# A nanobody against a YlxR domain: the interface, edit by edit

The target was a YlxR domain-containing protein from Eubacteriales, possibly a single domain of it. Its site was a basic surface made of strands, loops and helices. The binder was a 122-residue nanobody, numbered here sequentially rather than by an antibody scheme.

Target sequence: MRSCIGCGAKKPKKELIRIVREPDGSIHPDASGRSNGRGAYLCRDIACLQRCRKTNGLNRAFREQVTSSVYAALEKEFTELNDGPCESD

Starting nanobody: QVQLVESGGGLVQAGGSLRLSCAASGSISSLNGIGWYRQAPGKQRELVAVIDYRGKPAYADSVEGRSTISSDNAKNTVYLQLSSLKPEDTAVYYCNAEEMPPDPNGDYEHYWGQGTQVTVSS

Co-folded model of the target and the binder:
């Protein structure tokens, strides 16, 4: 169980997307859950990413400025993840 | 570990004001932020306000202009002042603390209080 940094809901990690900040400074979704670095979790719902952006959630989690281009890239990846295999919802 | 104790909830008339308090104790030096979420019956929990480790506040659109989050570092207490309360503000309000764990492979963590009920009557 982890909390979504956008809405605060507690969900199994399977229902969440881990966002990792790797030591090289890259910030991206971590589909494997095995990438080195600090992670924060978001619901698979793009609305939670937008809430997170509004309240600077990743900026707080990683203690750094997360740019608009990083958030835009994450939004694109969220859209692609929602088009993935249809599993148990 | 971080412990959070909420207080200040209750019944208030529409248009009124209320101040919620959250006292934090334990390993608080590693906290990235302390804030408030709320959850009305049958609705998804939502962020209300948060104050980060630098003392910078952020507010949800639903309460912007009607709320003020502040901290008293001497008491390790965070306050949420709600004003111009409306019946739709009725919810359980939860204090939340956000921690960056010391383990460099550790994930961002949340600590939650027990919640305090706020009820706004017309």
């Amino acid at each position: 169980m982890r909390s979504c940094i956008g809405c605060g809901a507690k969900k199994p990690k399977k229902e969440l997307i881990r966002i990792v900040r790797e030591p090289d400074g890259s910030i991206h979704p971590d589909a494997s859950g095995r990438s080195n670095g600090r992670g924060a979790y978001l619901c698979r719902d793009i609305a939670c990413l937008q809430r997170c952006r509004k309240t600077n959630g990743l900026n707080r989690a990683f203690r750094e400025q997360v740019t608009s281009s990083v958030y835009a890239a994450l939004e694109k990846e969220f859209t692609e993840l929602n088009d993935g295999p249809c599993e148990s919802d | 570990q971080v412990q959070l104790v909420e207080s200040g909830g209750g019944l208030v008339q529409a248009g009124g004001s209320l101040r919620l308090s959250c006292a934090a104790s334990g390993s608080i030096s590693s906290l990235n932020g302390i804030g408030w979420y709320r959850q009305a019956p049958g609705k998804q929990r939502e962020l209300v306000a948060v104050i980060d480790y630098r003392g910078k506040p952020a507010y949800a659109d639903s309460v912007e202009g009607r709320s003020t989050i502040s901290s008293d570092n001497a008491k390790n207490t965070v306050y949420l002042q709600l004003s111009s309360l409306k019946p739709e503000d009725t919810a359980v309000y939860y204090c939340n603390a956000e921690e960056m764990p010391p383990d460099p492979n550790g994930d961002y963590e949340h600590y939650w209080g027990q919640g305090t009920q706020v009820t706004v009557s017309s």

All structures were predicted, and every outcome reflects a model's scoring of the interface, with nothing measured.

In the starting complex, the binder's CDR3 lay along the target strand from R38 to Y41. CDR1 and CDR2 faced the target's R60 and R63, while framework residues met its K54, T55 and N-terminal segment. Each mutant was built on the running best and compared with it.

## CDR3 along the target strand

The first mutant carried G to D at position 106 and Y to W at position 108, both in CDR3. It scored about level with the starting design, which remained the running best. D106 made a backbone hydrogen bond to the target's R38, which the glycine had only grazed. W108 kept the tyrosine's backbone pairing with target G39 and its packing against I5 and A61, but lost A40. The larger ring brought no evident benefit.

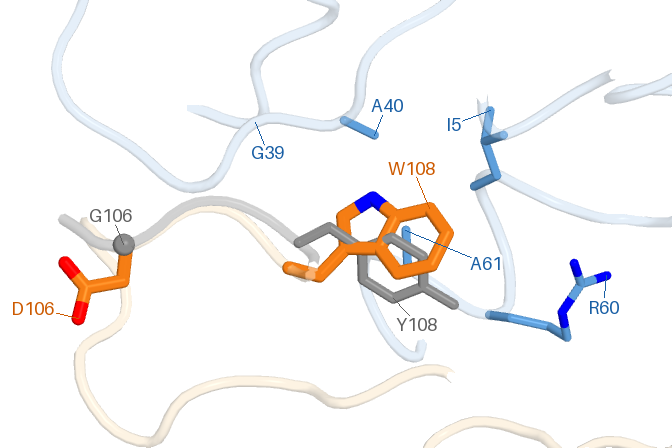
Y to W at position 108 and G to D at position 106 near target I5, G39, A40, R60 and A61, with old side chains gray, new ones orange and target residues blue. Each close-up shows one of several predicted models, with close polar atoms joined by dashes; a bond that most other predictions lack is treated as absent in the text.

P to D at position 102, together with Y to V at position 108, was computed to be favorable and became the running best. P102 had brushed the target's R38, and D102 had no lasting contact. V108 held on to target G39 and A61 while giving up I5 and A40, and the binder's N105 came to rest against target N36. The contacts did not clearly explain the gain, though added negative charge may have suited the basic target. An aromatic ring was evidently dispensable at 108.

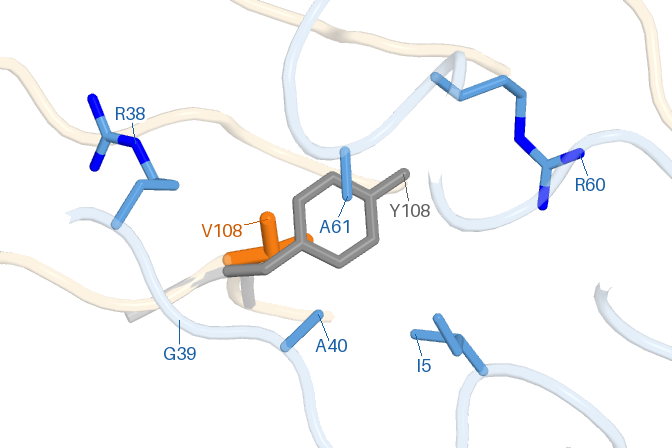
Y to V at position 108, with target I5, R38, G39, A40, R60 and A61.

## Around the target's R60 and R63

In CDR2, Y to F at position 53 and Y to F at position 59 left the score essentially unchanged and were not kept. F53 lay against the target's R63 as the tyrosine had, and position 59 remained at the fringe of target K54 and T55. Neither hydroxyl appeared necessary in this design.

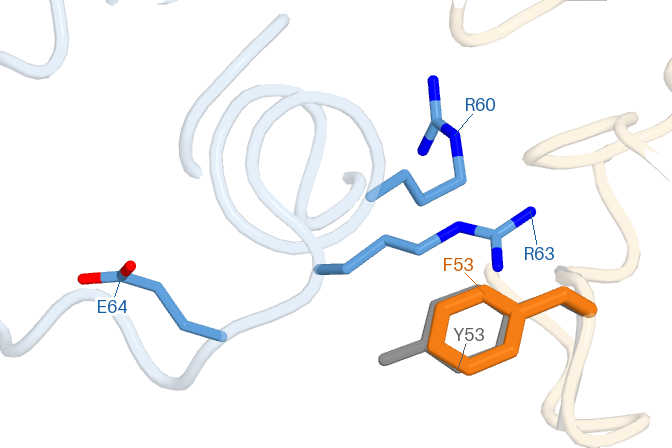
Y to F at position 53, with target R60, R63 and E64.

A mutant with N to E at position 32 in CDR1 and E to W at position 98 in CDR3 scored far below the running best. The model could not place it reliably. The binder's N32 had hydrogen-bonded to the target's R60 backbone and to R63, and its E98 had formed a salt bridge with R60. Tryptophan cannot supply that charge, but both edits disturbed partners of the same arginine, so neither could be blamed alone.

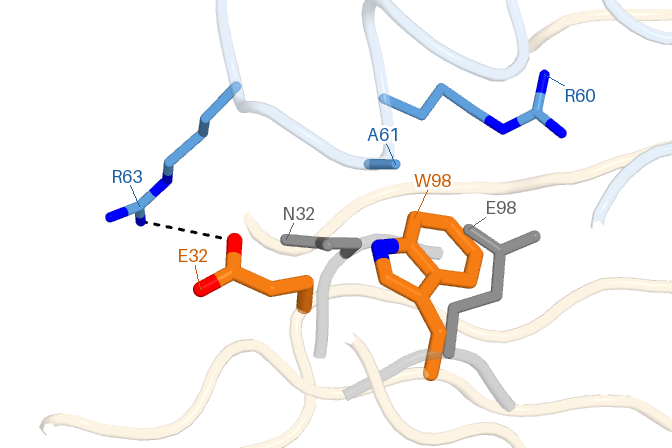
N to E at position 32 and E to W at position 98, with target R60, A61 and R63.

Pairing N to S at position 32 with A to S at position 58 was computed to be neutral, and the running best stood. S32 preserved the hydrogen bond to the target's R60 backbone but lost the one to R63. In CDR2, S58 packed against target T55 as alanine had, adding hydrogen bonds to the T55 backbone and to N56. Gains and losses may have cancelled.

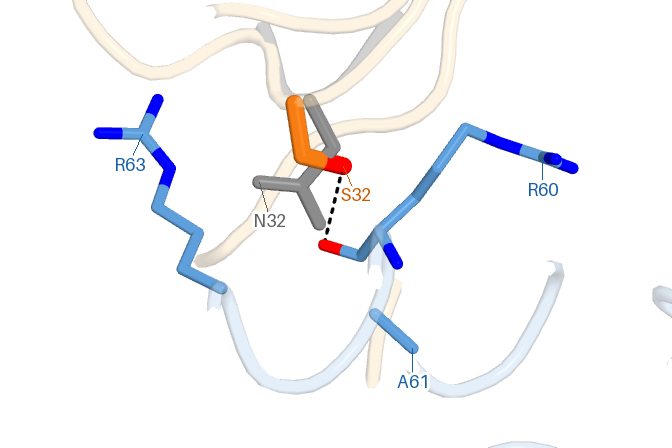
N to S at position 32, with target R60, A61 and R63.

Y to D at position 53 and P to W at position 101 together scored below the running best. D53 replaced the ring's packing against target R63 with a salt bridge, and the binder's L31 lost its backbone hydrogen bond to that arginine. In CDR3, W101 retained the backbone bond to target R38. An exposed salt bridge may be a poor substitute for a ring lying along an arginine, although the tryptophan could also have been costly.

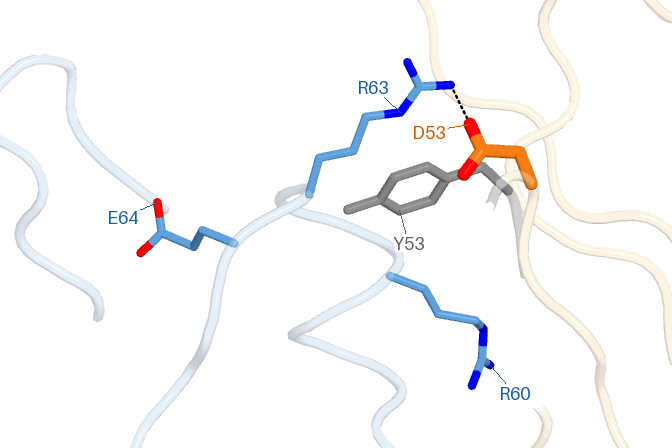
Y to D at position 53, with target R60, R63 and E64.

The combination of N to W at position 32 and P to E at position 101 was computed to be strongly unfavorable. W32 pressed against the target's R60, A61 and R63 without either of the asparagine's hydrogen bonds, and the binder's L31 again let go of R63. E101 kept its backbone bond to target R38. Bulk in place of polar bonding at 32 was the likelier cause, though it was not isolated.

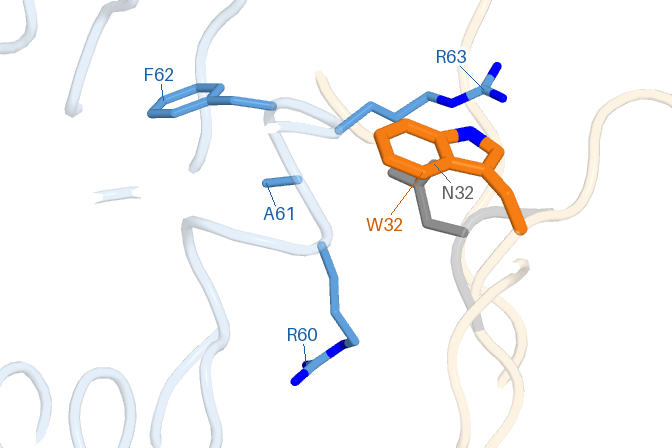
N to W at position 32, with target R60, A61, F62 and R63.

The next mutant, Y to S at position 53 with N to H at position 105, also scored below the running best. Serine scarcely reached the target's R63, where tyrosine had packed. In CDR3, H105 stayed against target N36 but lacked the asparagine's hydrogen bond to the G37 backbone. Either loss could have mattered. Of the replacements at 53, only the aromatic one had appeared in a mutant that held level.

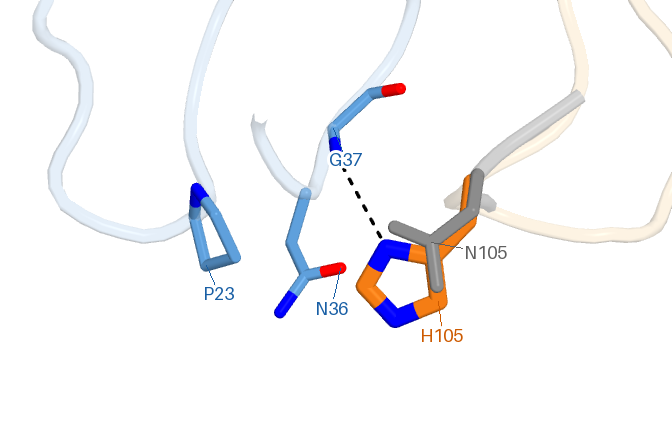
N to H at position 105, with target P23, N36 and G37.

With N to T at position 32 and V to E at position 50, the score fell far below the running best. No dependable complex was predicted. Both original residues had packed against the target's R60, with V50 doing so from CDR2. Glutamate might seem a natural partner for arginine, but here it may have put a charge where nonpolar contact was needed. The branched threonine may also have fitted poorly.

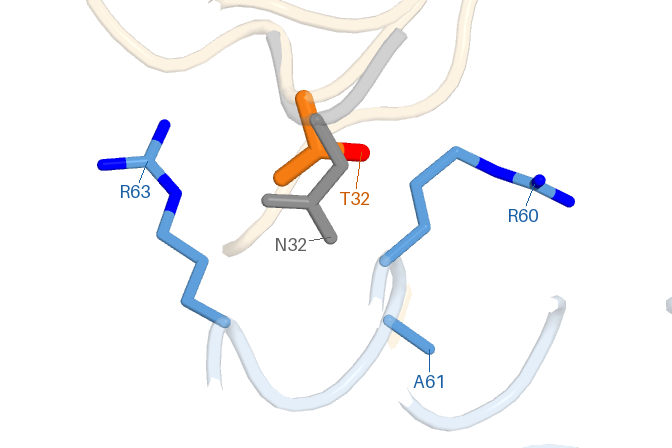
N to T at position 32, with target R60, A61 and R63.

## The target's R18 and R38 and the nearby rim

V to L at position 50 plus D to N at position 107 was computed to be unfavorable. L50 still packed against the target's R60. In CDR3, D107 had made a salt bridge to target R18 and hydrogen bonds to Y41 and the G39 backbone. N107 kept the packing against G39 and Y41, but its only hydrogen bond was to R18. This suggested that the charge mattered, although the larger leucine could have contributed.

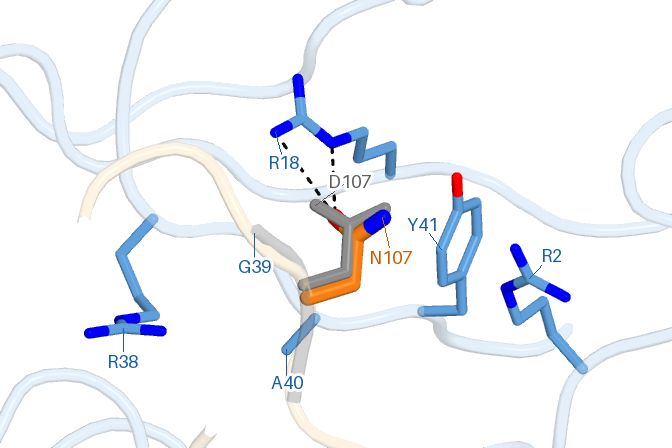
D to N at position 107, with target R2, R18, R38, G39, A40 and Y41.

K to R at position 56 in CDR2 and M to S at position 100 in CDR3 scored far above the running best, and both were carried forward. K56 had only skimmed the target's N56, and R56 made no persistent contact. M100 had packed against target R38 and R63, whereas S100 packed against R38 and hydrogen-bonded to it. The binder's S30 gained a backbone bond to R63 and its V108 reached R38, while N32 lost its bond to the R60 backbone. The rearrangement may have helped, but neither edit could claim the credit alone.

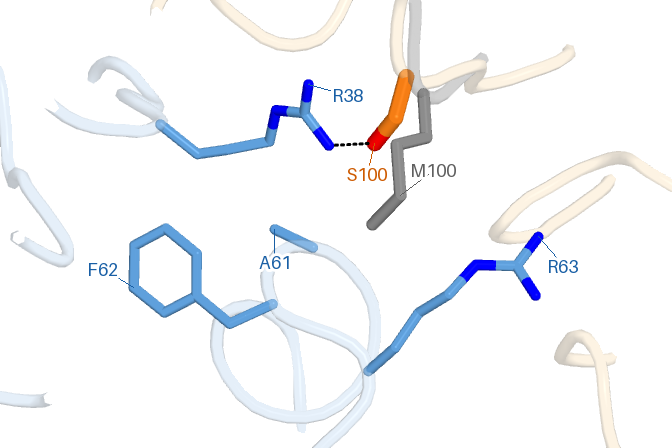
M to S at position 100, with target R38, A61, F62 and R63.

A mutant combining S to T at position 30 in CDR1 with G to A at position 106 was computed to be unfavorable. Both positions kept their backbone hydrogen bonds, 30 to the target's R63 and 106 to its R38. The binder's S100 switched its hydrogen bond from target R38 to the A61 backbone. Such small shifts offered no clear explanation for the decline.

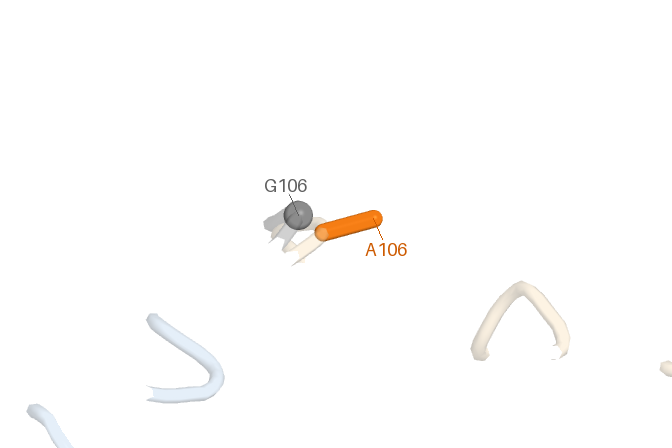
G to A at position 106, with no target residue near enough to be drawn.

Two neighboring CDR1 edits, N to W at position 32 and G to Q at position 33, scored far below the running best. The mutant's placement on the target was uncertain. N32 had packed against target R60 and bonded to R63, while G33 had sat just at the edge of R60. Two enlarged side chains may have left that arginine too little room.

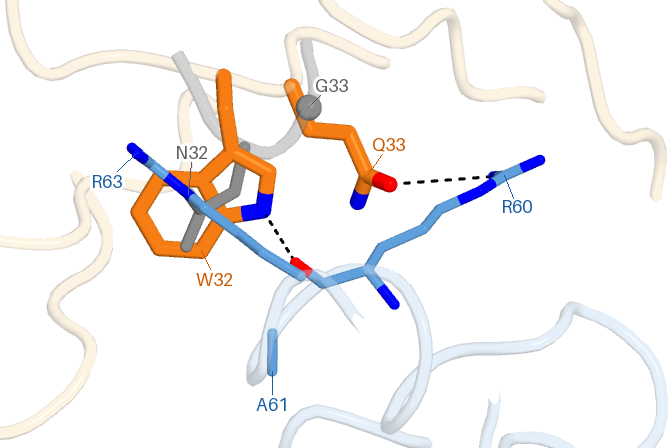
N to W at position 32 and G to Q at position 33, with target R60, A61 and R63.

S to Q at position 30, made alongside D to W at position 103, scored below the running best. Q30 maintained the backbone bond to target R63. In CDR3, W103 packed against target P23 instead of making the aspartate's backbone bond to R38, and the binder's G106 and V108 lost R38 as well. The new hydrophobic contact may have come at the expense of the loop's seating on the strand.

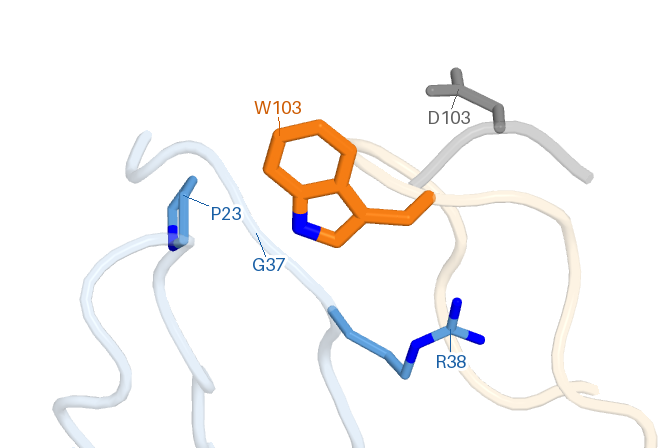
D to W at position 103, with target P23, G37 and R38.

## From the target's T55 to the strand and helix beside CDR3

A to T at position 58 and V to L at position 108 were jointly computed to be favorable, giving a new running best. T58 packed against the target's T55, as alanine had. L108 kept target G39 and A61 but lacked the valine's contacts with R38 and A40. The binder's N32 now hydrogen-bonded to the backbones of target R60 and A61, while its E64 lost a salt bridge to target K54. The benefit may have been indirect, through better seating of CDR1.

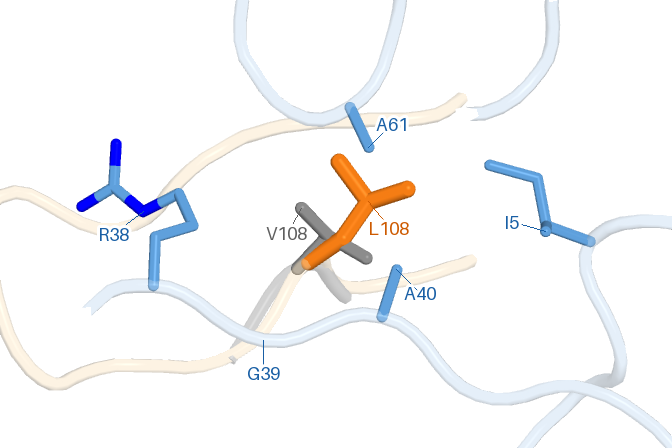
V to L at position 108, with target I5, R38, G39, A40 and A61.

For S to K at position 100 with D to L at position 107, the computed effect was strongly unfavorable. The prediction gave no trustworthy binding arrangement. Lysine put a positive charge where serine had bonded to the target's R38, and leucine could not reproduce the aspartate's bonds to target R18, G39 and Y41. Both edits plausibly worsened the match to this basic patch.

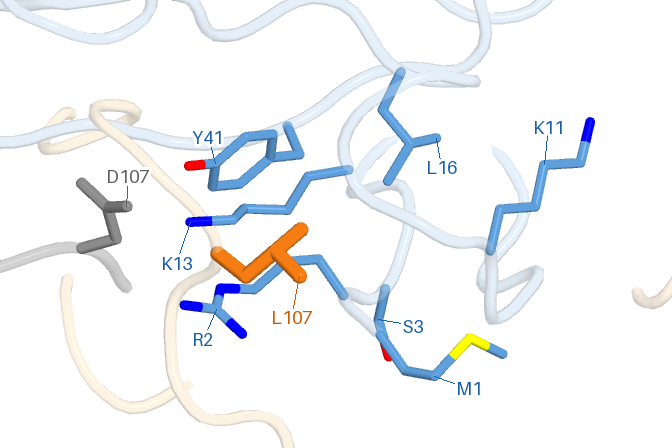
D to L at position 107, with the mutant overlaid on the earlier design's pose and target M1, R2, S3, K11, K13, L16 and Y41 drawn.

R to I at position 56 and S to M at position 100 scored above the running best and were adopted. Position 56 still had no stable contact. The restored M100 gave up the serine's hydrogen bond but packed against target R38, A61 and F62, a different setting from its original one. The binder's G106 exchanged its bond to R38 for backbone pairing with G39. Since improvements had accompanied both leaving and regaining methionine, its value may have depended on the surrounding edits. Removing a positive charge at 56 could also have helped.

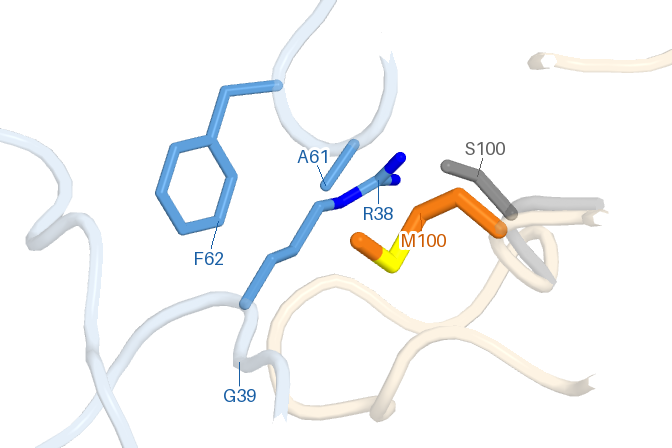
S to M at position 100, with target R38, G39, A61 and F62.

N to W at position 32, this time with E to D at position 98, scored far below the running best. Its position on the target could not be predicted with confidence. Tryptophan could not replicate the asparagine's bonds to the target's R60 and A61 backbones. Aspartate kept the charge at 98 but may have been too short to reach R60. All mutants containing W32 had fared very poorly, whatever the accompanying edit.

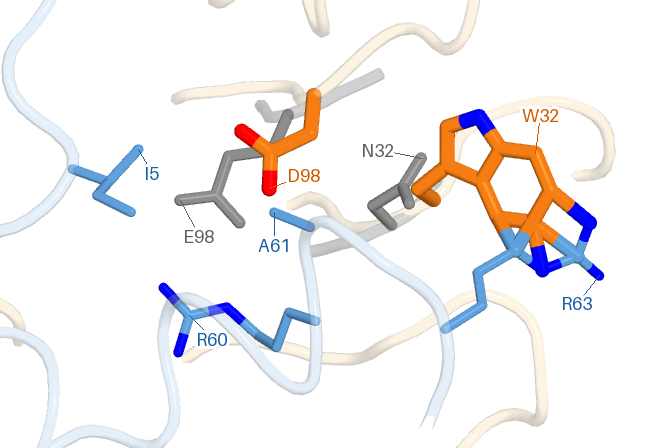
N to W at position 32 and E to D at position 98, with target I5, R60, A61 and R63.

## The resulting design and what the target favored

The best design overall came from the mutant that introduced I56 and restored M100. It scored far above the start, with a confidently predicted interface. Its net edits were K to I at position 56, A to T at position 58, P to D at position 102 and Y to L at position 108.

Final nanobody: QVQLVESGGGLVQAGGSLRLSCAASGSISSLNGIGWYRQAPGKQRELVAVIDYRGIPTYADSVEGRSTISSDNAKNTVYLQLSSLKPEDTAVYYCNAEEMPDDPNGDLEHYWGQGTQVTVSS

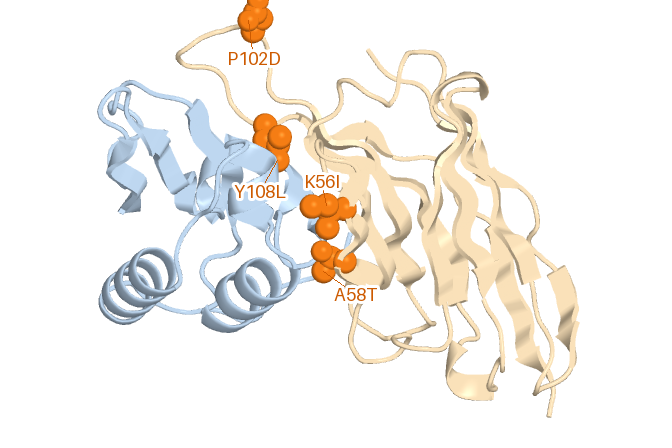
The whole final complex, with the target pale blue, the binder pale orange and the side chains that differ from the start as orange spheres.

Around the target's R60 and R63, the predictions favored a compact hydrogen-bonding residue at binder position 32, either asparagine or possibly serine. They also favored glutamate at 98, valine at 50 and an aromatic ring at 53.

Along the target strand, they favored aspartate at 107 facing R18 and Y41, with the binder's D103, N105 and G106 bonding to target G37 through G39. An aliphatic residue suited 108, where the final leucine paired with the G39 backbone and packed against I5, A40 and A61. Methionine or serine could serve at 100, depending on context. The framework completed the modelled interface, with Y37 and W112 against the target's N-terminal segment, L47 joining T58 against target T55, and D61 paired with target K54.

Because edits came in pairs, these preferences remained inferences. The predictions argued against bulk at 32, 33 or 103, charge at 50, lysine at 100, loss of the ring at 53, and any weakening of the acidic contacts made by 98 and 107.